An arginine on an exposed β-strand, set among mostly hydrophobic neighbours, was the landmark of this site on a Suppressor of fused-like domain-containing protein from Chloroflexota. All structures and binding effects here were computed, so experiments might show something different.

Target sequence: MTFNLTQFRAALDAAYVRDDDPTALMFDHYLRWKGSPSFIARPVFQEGMGPMETLVSRHFTVLAYQANPLYTTLCTLGASYRVIPFSRVSFGDERGVRYEYIMHAARANEQQAAELLALVAEYPFVHNVEIGPGYVMPVGEPVAPGSPMEYLYFTYPYLDDSRMYESNPWGEIERPELLIQVLWVLPIYRSEAQFIRIAGMEAFEGRLQERHAQIYDAYDLMRLPLVEG

Starting minibinder, 78 residues: SKVNVPTKVWRARSGRLFVIYKEVDEDDVDEVIDEAVNAESEQPNDDPIVSITLKDGLAIIILKSGIEILFNLADLLR

Modelled complex:
């Protein structure tokens, strides 16, 4: 199959340089919130990639912050390029919603976390689904080698050192034409995914708070399940 | 001043290549590049970096397999 790269690149460039492009706005937001990243990670365009993977490779960056002594915080930049499918209707708002994502990972898992965040960034658009707080995404394989977890859970970006539910003032950017929200992405077990579907996110996060002194502990990929399974 | 330097490449299980860039002082660039090129492989898909060239805002990374990765450094977080 022959792919017209020139035409595709022209479409990407036109879409990227739109007046409503949130990437610069979101980067400035991270700078005010978290400062300069310790490093960044980017996927590379490769011949033979599909159109959506090529698009992600052009517009997507992971900003990594190593301020915590044990965990790296990884933040997406460029996932908010498009409005989430169906969100204008669900929100009753012409802006809809756009997301960026945050994940914490032990130093040894930084690469796997960046890979997962690239999949998350493309997921709602590849599958044409509305995601948001409470959503459970199947990965289809272990989130990292040796981990039994195969699902990702999306929720509000609570304060990093908070045991719970306190609103993070950095969790949203609102403009007359634009709404961006930040979501935590948490690897979870199949039994936890099932529990969330039955009992809801408040019940699950209640257990999360009960078992962990800090949210970083929930990002241990070998942690005990919060739900018997 | 500071320059963004590629320091690591790896291939995800999906087959997608990723590059890590770090911001370093200009005085340290050659040392950081040497470290990246001489780094031990830790991946089952042993395709290490053999060359990094920074030229006119472009980063050129060559892997042992001969794969060439080009990136315009001016596009990073400006």
């Amino acid at each position: 199959m022959t792919f017209n790269l020139t035409q595709f690149r022209a479409a990407l460039d036109a879409a990227y340089v739109r007046d409503d492009d949130p990437t610069a706005l979101m980067f400035d937001h991270y700078l005010r919130w978290k400062g300069s990243p310790s490093f960044i990670a980017r996927p590379v365009f490769q011949e033979g990639m599909g159109p959506m993977e090529t698009l992600v490779s052009r517009h997507f960056t992971v900003l990594a912050y190593q301020a915590n002594p044990l965990y790296t915080t990884l933040c997406t930049l460029g996932a908010s390029y498009r409005v989430i499918p169906f969100s204008r209707v669900s929100f009753g708002d012409e802006r809809g919603v756009r997301y960026e994502y945050i994940m914490h990972a032990a130093r040894a898992n930084e690469q796997q976390a960046a890979e997962l965040l690239a999949l998350v960034a493309e997921y709602p658009f590849v599958h044409n689904v509305e995601i948001g707080p409470g959503y459970v995404m199947p990965v289809g394989e272990p989130v990292a080698p040796g981990s039994p977890m195969e699902y990702l859970y999306f929720t509000y970006p609570y304060l990093d050192d908070s045991r719970m539910y306190e609103s993070n003032p950095w969790g949203e950017i609102e403009r007359p034409e634009l709404l961006i929200q930040v979501l935590w992405v948490l690897p979870i077990y199949r039994s936890e995914a099932q529990f969330i579907r039955i009992a809801g996110m408040e019940a699950f996060e209640g257990r999360l708070q009960e078992r962990h002194a800090q949210i970083y502990d929930a990002y241990d990929l070998m942690r005990l399940p919060l739900v018997e399974g | 001043s500071k320059v963004n330097v590629p320091t690591k490449v790896w291939r995800a299980r999906s087959g997608r290549l990723f590059v890590i860039y770090k911001e370093v002082d200009e005085d340290d660039v050659d040392e950081v590049i040497d470290e990246a090129v001489n780094a031990e492989s830790e991946q089952p898909n042993d395709d290490p970096i053999v060359s990094i060239t920074l030229k006119d805002g472009l980063a050129i990374i060559i892997l042992k397999s001969g794969i060439e990765i080009l990136f315009n450094l001016a596009d990073l977080l400006r």

The binder's second strand paired with that target strand, its L17, V19 and Y21 forming backbone hydrogen bonds with target V44, R42 and I40, respectively. Nearby, binder W10 and F18 lay against the target helix carrying A114 and E115. Each step made one mutation in the parent, the best design up to that point.

## Step 1: F18A

F18A was predicted to impair binding severely. In the parent, this second-strand phenylalanine lay between the target's strand (R42, P43) and helix (A114, E115, A118). With alanine, the binder could not be placed reliably, probably because a methyl group cannot fill the space between them.

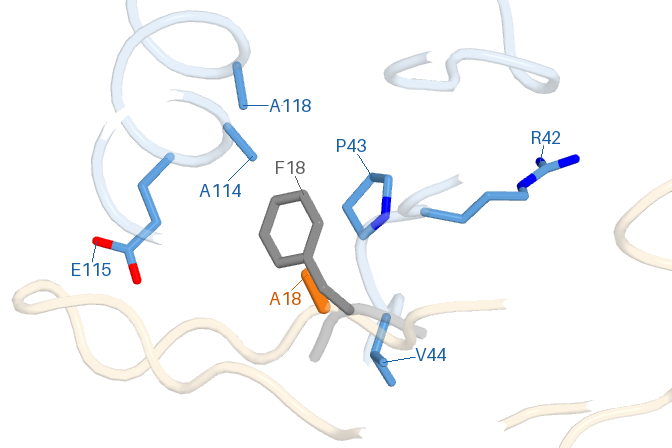
F18A, with the old side chain in gray, the new one in orange, and target residues including P43, A114 and A118 in blue. Here and below, any dashes link polar atoms that lie close in one sampled model; the text counts only contacts that most of the models share.

## Step 2: W10L

Predicted binding was far weaker with W10L. The tryptophan, on the binder's first strand, had covered target Q111, A114 and E115 and hydrogen-bonded to E115. The variant had no dependable bound model. Leucine offers less surface and no side-chain hydrogen-bond donor, and either loss may have mattered.

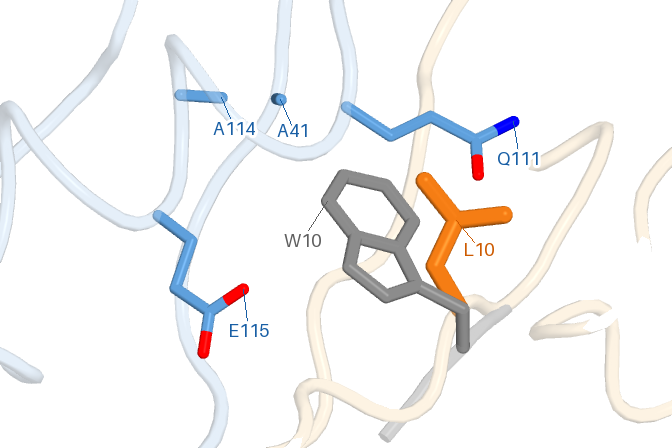
W10L with target A41, Q111, A114 and E115.

## Step 3: L17V

L17V, on the pairing strand, was predicted to diminish binding. Like leucine, valine touched target V44 and Q46 and hydrogen-bonded to both through its backbone. The contacts therefore did not explain the decline, and leucine stayed.

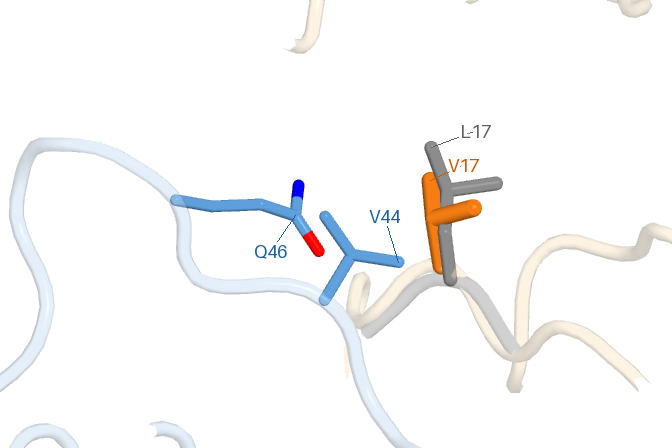
L17V beside target V44 and Q46.

## Step 4: R13K

R13K was predicted to improve binding, and the variant became the parent. In this binder loop, lysine preserved the salt bridge to target E141, though it gave up arginine's packing there and a hydrogen bond to the backbone of target P142. Elsewhere, binder L77 gained contact with the target's own L77. A positive charge suits the glutamate, but why lysine did better was unclear.

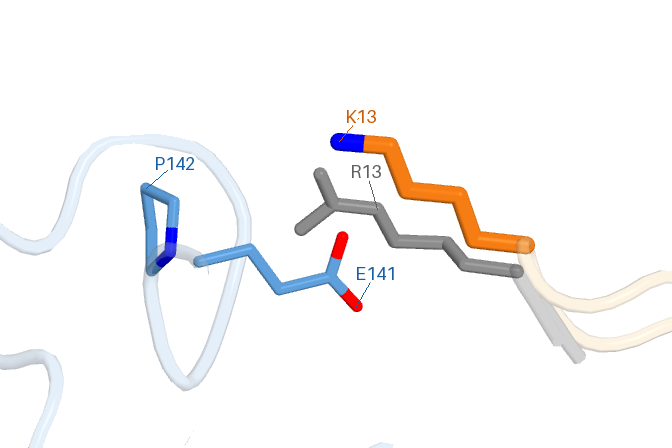
R13K near target E141 and P142.

## Step 5: L76Y

L76Y was predicted to be very damaging. The leucine, in the binder's C-terminal loop, had rested on target I40 while its backbone hydrogen-bonded to target R42 and T61. Tyrosine lay against target R42 and R58 instead, and the binder shifted. Binder I69 left target V44, and binder L77 left target F27 and L77. The ring may have fitted poorly where leucine had sat.

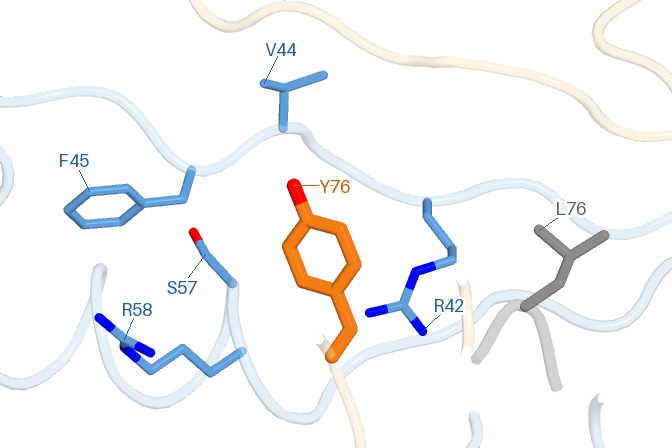
L76Y with target R42, F45 and R58, the old binder superimposed on the new pose.

## Step 6: F18K

With F18K, predicted binding was much weaker. Phenylalanine had contacted target R42, P43, E115 and A118, whereas the lysine variant yielded no trustworthy placement. Taken with F18A, this suggested a need for hydrophobic bulk, which a long charged chain could not supply even with a glutamate nearby.

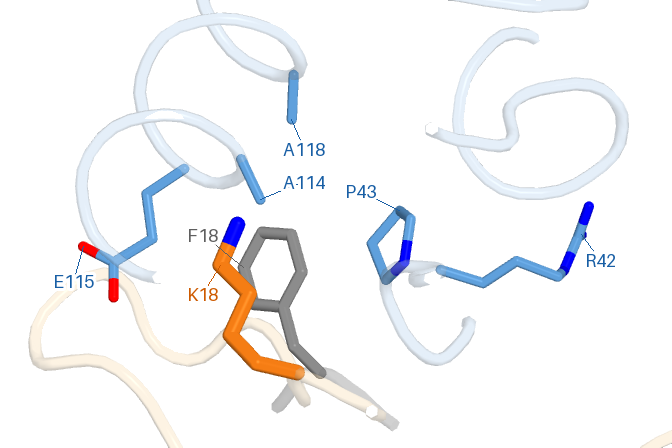
F18K overlaid on the earlier design's pose, with target R42, P43, E115 and A118.

## Step 7: R16K

R16K was predicted to diminish binding sharply. At this second-strand position, lysine retained the salt bridge to target E122 and contact with M49, but lost P43. The binder moved and picked up other contacts, while its K13 lost the bridge to target E141, its F18 left target R42, and its L76 left target I40. Charge alone seemed insufficient here, and arginine's longer reach and flat tip may have helped seat the binder.

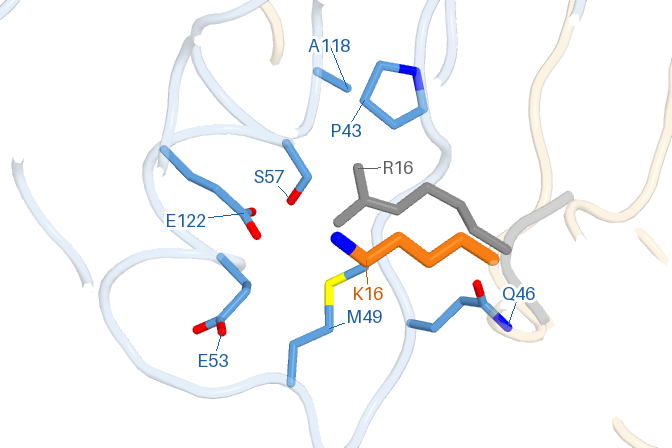
R16K among target P43, M49 and E122.

## Step 8: L76Q

L76Q was predicted to be highly harmful. Glutamine hydrogen-bonded to the backbone of target F45 in place of leucine's contacts with I40, R42 and T61. The binder was displaced, and its L77 again came away from target F27 and L77. Both replacements at position 76 added polarity and lost I40, suggesting that an aliphatic side chain helped hold the tail in place.

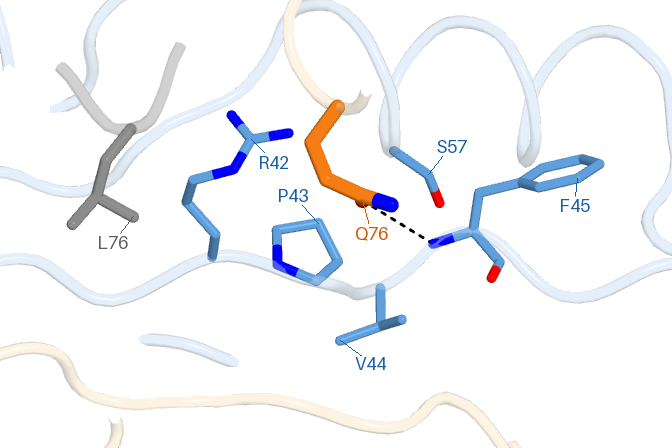
L76Q with target R42, V44 and F45, the old binder superimposed on the new pose.

## Step 9: I20F

I20F was predicted to impair binding greatly. Isoleucine, on the pairing strand, had touched only target F39, while phenylalanine also reached A41, Q111 and A114. The binder settled differently, and among other changes its W10 lost target A114 and its L77 lost target L77. The added ring may have competed with W10 for room on the helix.

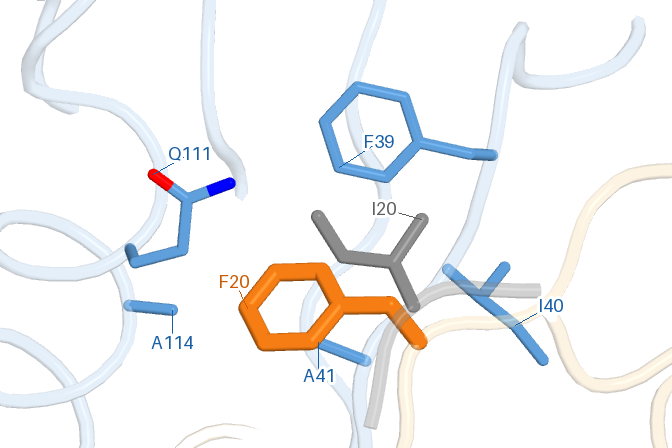
I20F with target F39, A41, Q111 and A114.

## Step 10: R78L

Predicted binding was weaker after R78L, at the binder's last residue. Arginine had only grazed target T23, R58 and H59, whereas leucine settled on target F27 and I40. Binder L77 then exchanged target F27 and L77 for L12, and binder L76 lost its backbone hydrogen bond to target T61. The new leucine appeared to displace its neighbour from a hydrophobic patch that was already covered.

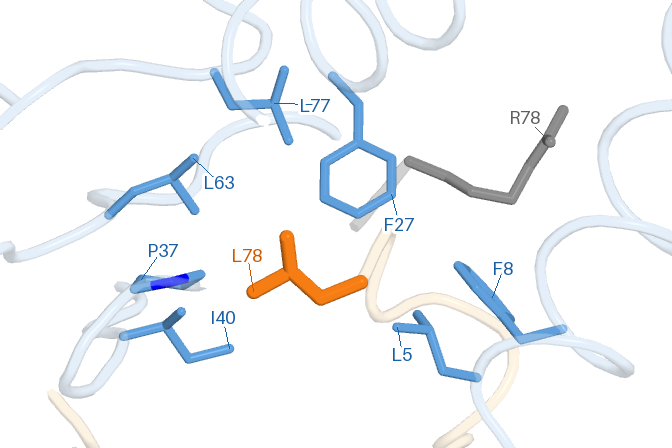
R78L with target F27, I40 and L77, the old binder superimposed on the new pose.

## Step 11: I69L

I69L, on the binder's fifth strand, was predicted to be strongly damaging. Both isomers touched target V44, but with leucine, binder F71 lost target R42, binder L76 lost its hydrogen bond to target T61, and binder L77 lost target L77. Isoleucine's branching close to the backbone may have helped position the residues that followed.

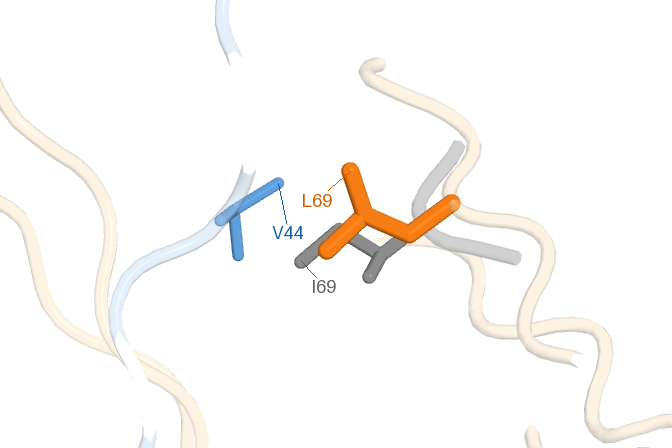
I69L beside target V44.

## Step 12: D47E

D47E was predicted to boost binding and was carried forward with R13K. Neither residue made a lasting contact with the target from this binder loop. The mutation kept the charge and added one methylene, and the interface offered no explanation for the gain.

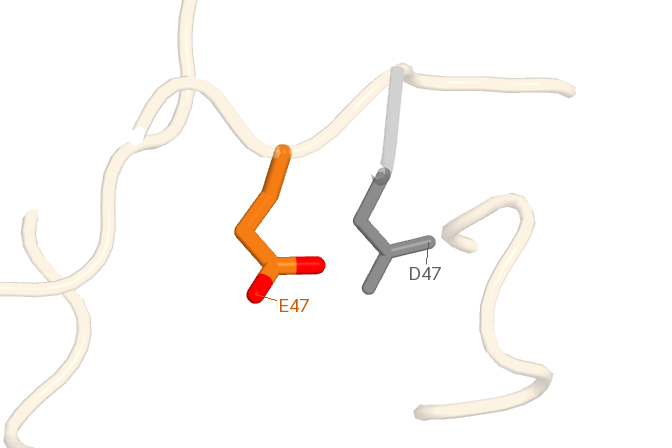
D47E, with no target residue near enough to be drawn.

## Step 13: I20M

I20M left predicted binding about the same, so the parent kept isoleucine. Methionine likewise touched only target F39. A flexible hydrophobic chain was apparently tolerated where the rigid ring of phenylalanine had not been.

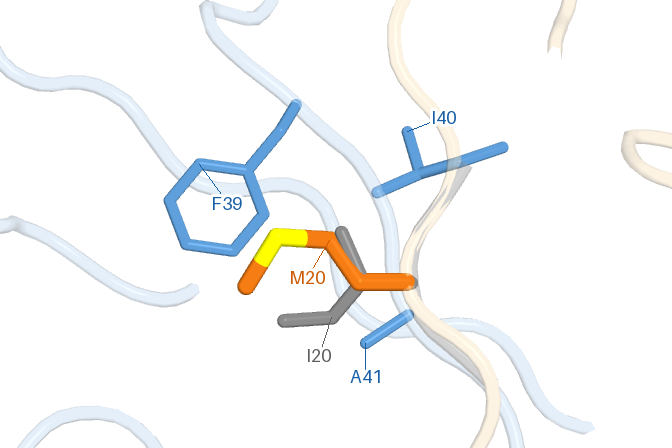
I20M with target F39, I40 and A41.

## Step 14: Y21F

Y21F was predicted to be advantageous and joined the parent. Phenylalanine maintained the backbone pairing and side-chain contact with target I40 and also lay against R42. Binder F71 gained target V44, while binder F18 lost target R42. Removing the hydroxyl may have let the ring sit more snugly along the arginine.

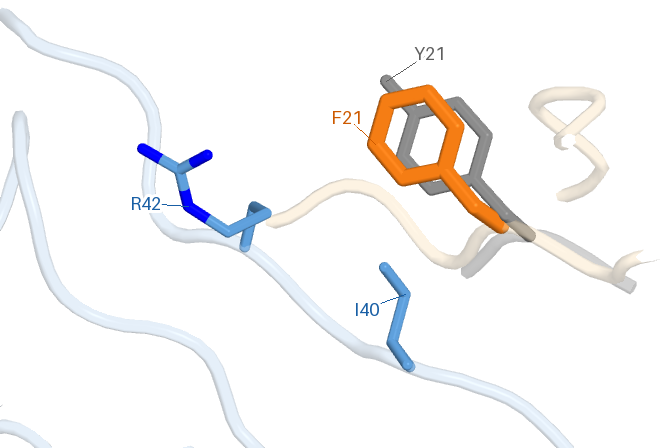
Y21F beside target I40 and R42.

## Step 15: L17D

Predicted binding became far weaker with L17D. Aspartate still paired with and touched target V44, but the backbone hydrogen bond to target Q46 disappeared. The binder shifted, taking its W10 and A12 off target E115. Aspartate is a poor strand former and a poor partner for valine, and since L17V had also fallen short, leucine's longer hydrophobic chain seemed to matter.

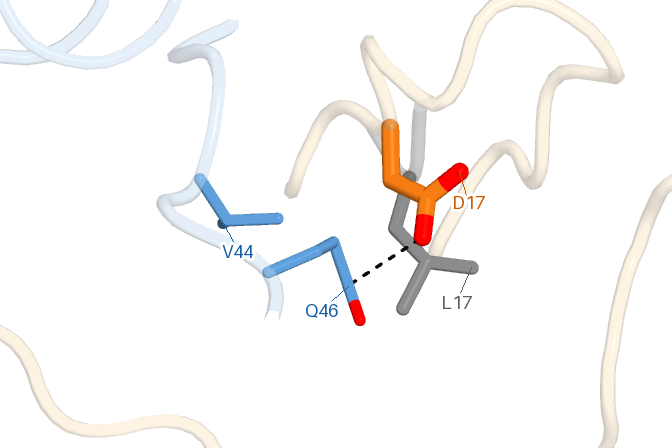
L17D beside target V44 and Q46.

## The resulting design and the target's preferences

The best design combined R13K, D47E and Y21F, and its predicted binding was far stronger than that of the start, with a confidently modelled interface.

Final sequence: SKVNVPTKVWRAKSGRLFVIFKEVDEDDVDEVIDEAVNAESEQPNDEPIVSITLKDGLAIIILKSGIEILFNLADLLR

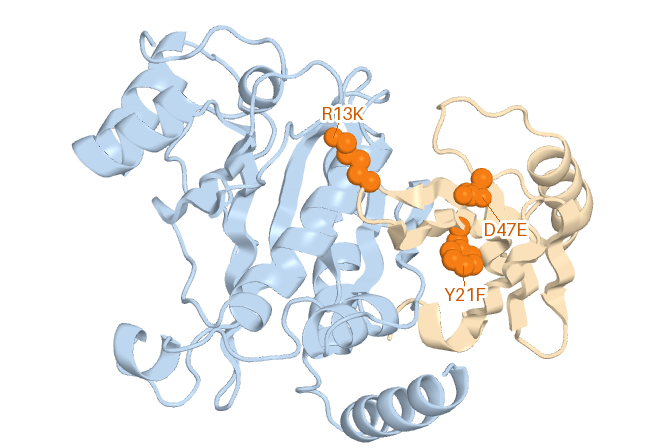
The final complex, with the target in pale blue, the binder in pale orange, and the side chains changed by R13K, D47E and Y21F as orange spheres.

The predictions favored a binder that paired its residues 17, 19 and 21 with the target's exposed strand and set large aromatics, W10 and F18, against the adjacent helix. Along the binder's strand they preferred leucine at 17, isoleucine or methionine at 20, and phenylalanine at 21. Positive side chains suited the target's outlying glutamates, with arginine at binder position 16 for E122 and lysine at 13 near E141, although that lysine showed only packing in the final model. Binder I69 suited target V44, and binder leucines 76 and 77 covered the hydrophobic patch around target I40 and F27. Away from the interface, glutamate was preferred to aspartate at binder position 47.

In the binder, the predictions argued against shrinking W10 or F18, placing charge at 17 or 18, adding a ring at 20, putting tyrosine or glutamine at 76, or adding another leucine at 78. Even the conservative mutations L17V, R16K and I69L were predicted to be harmful, so side-chain shape appeared to matter alongside charge and hydrophobicity.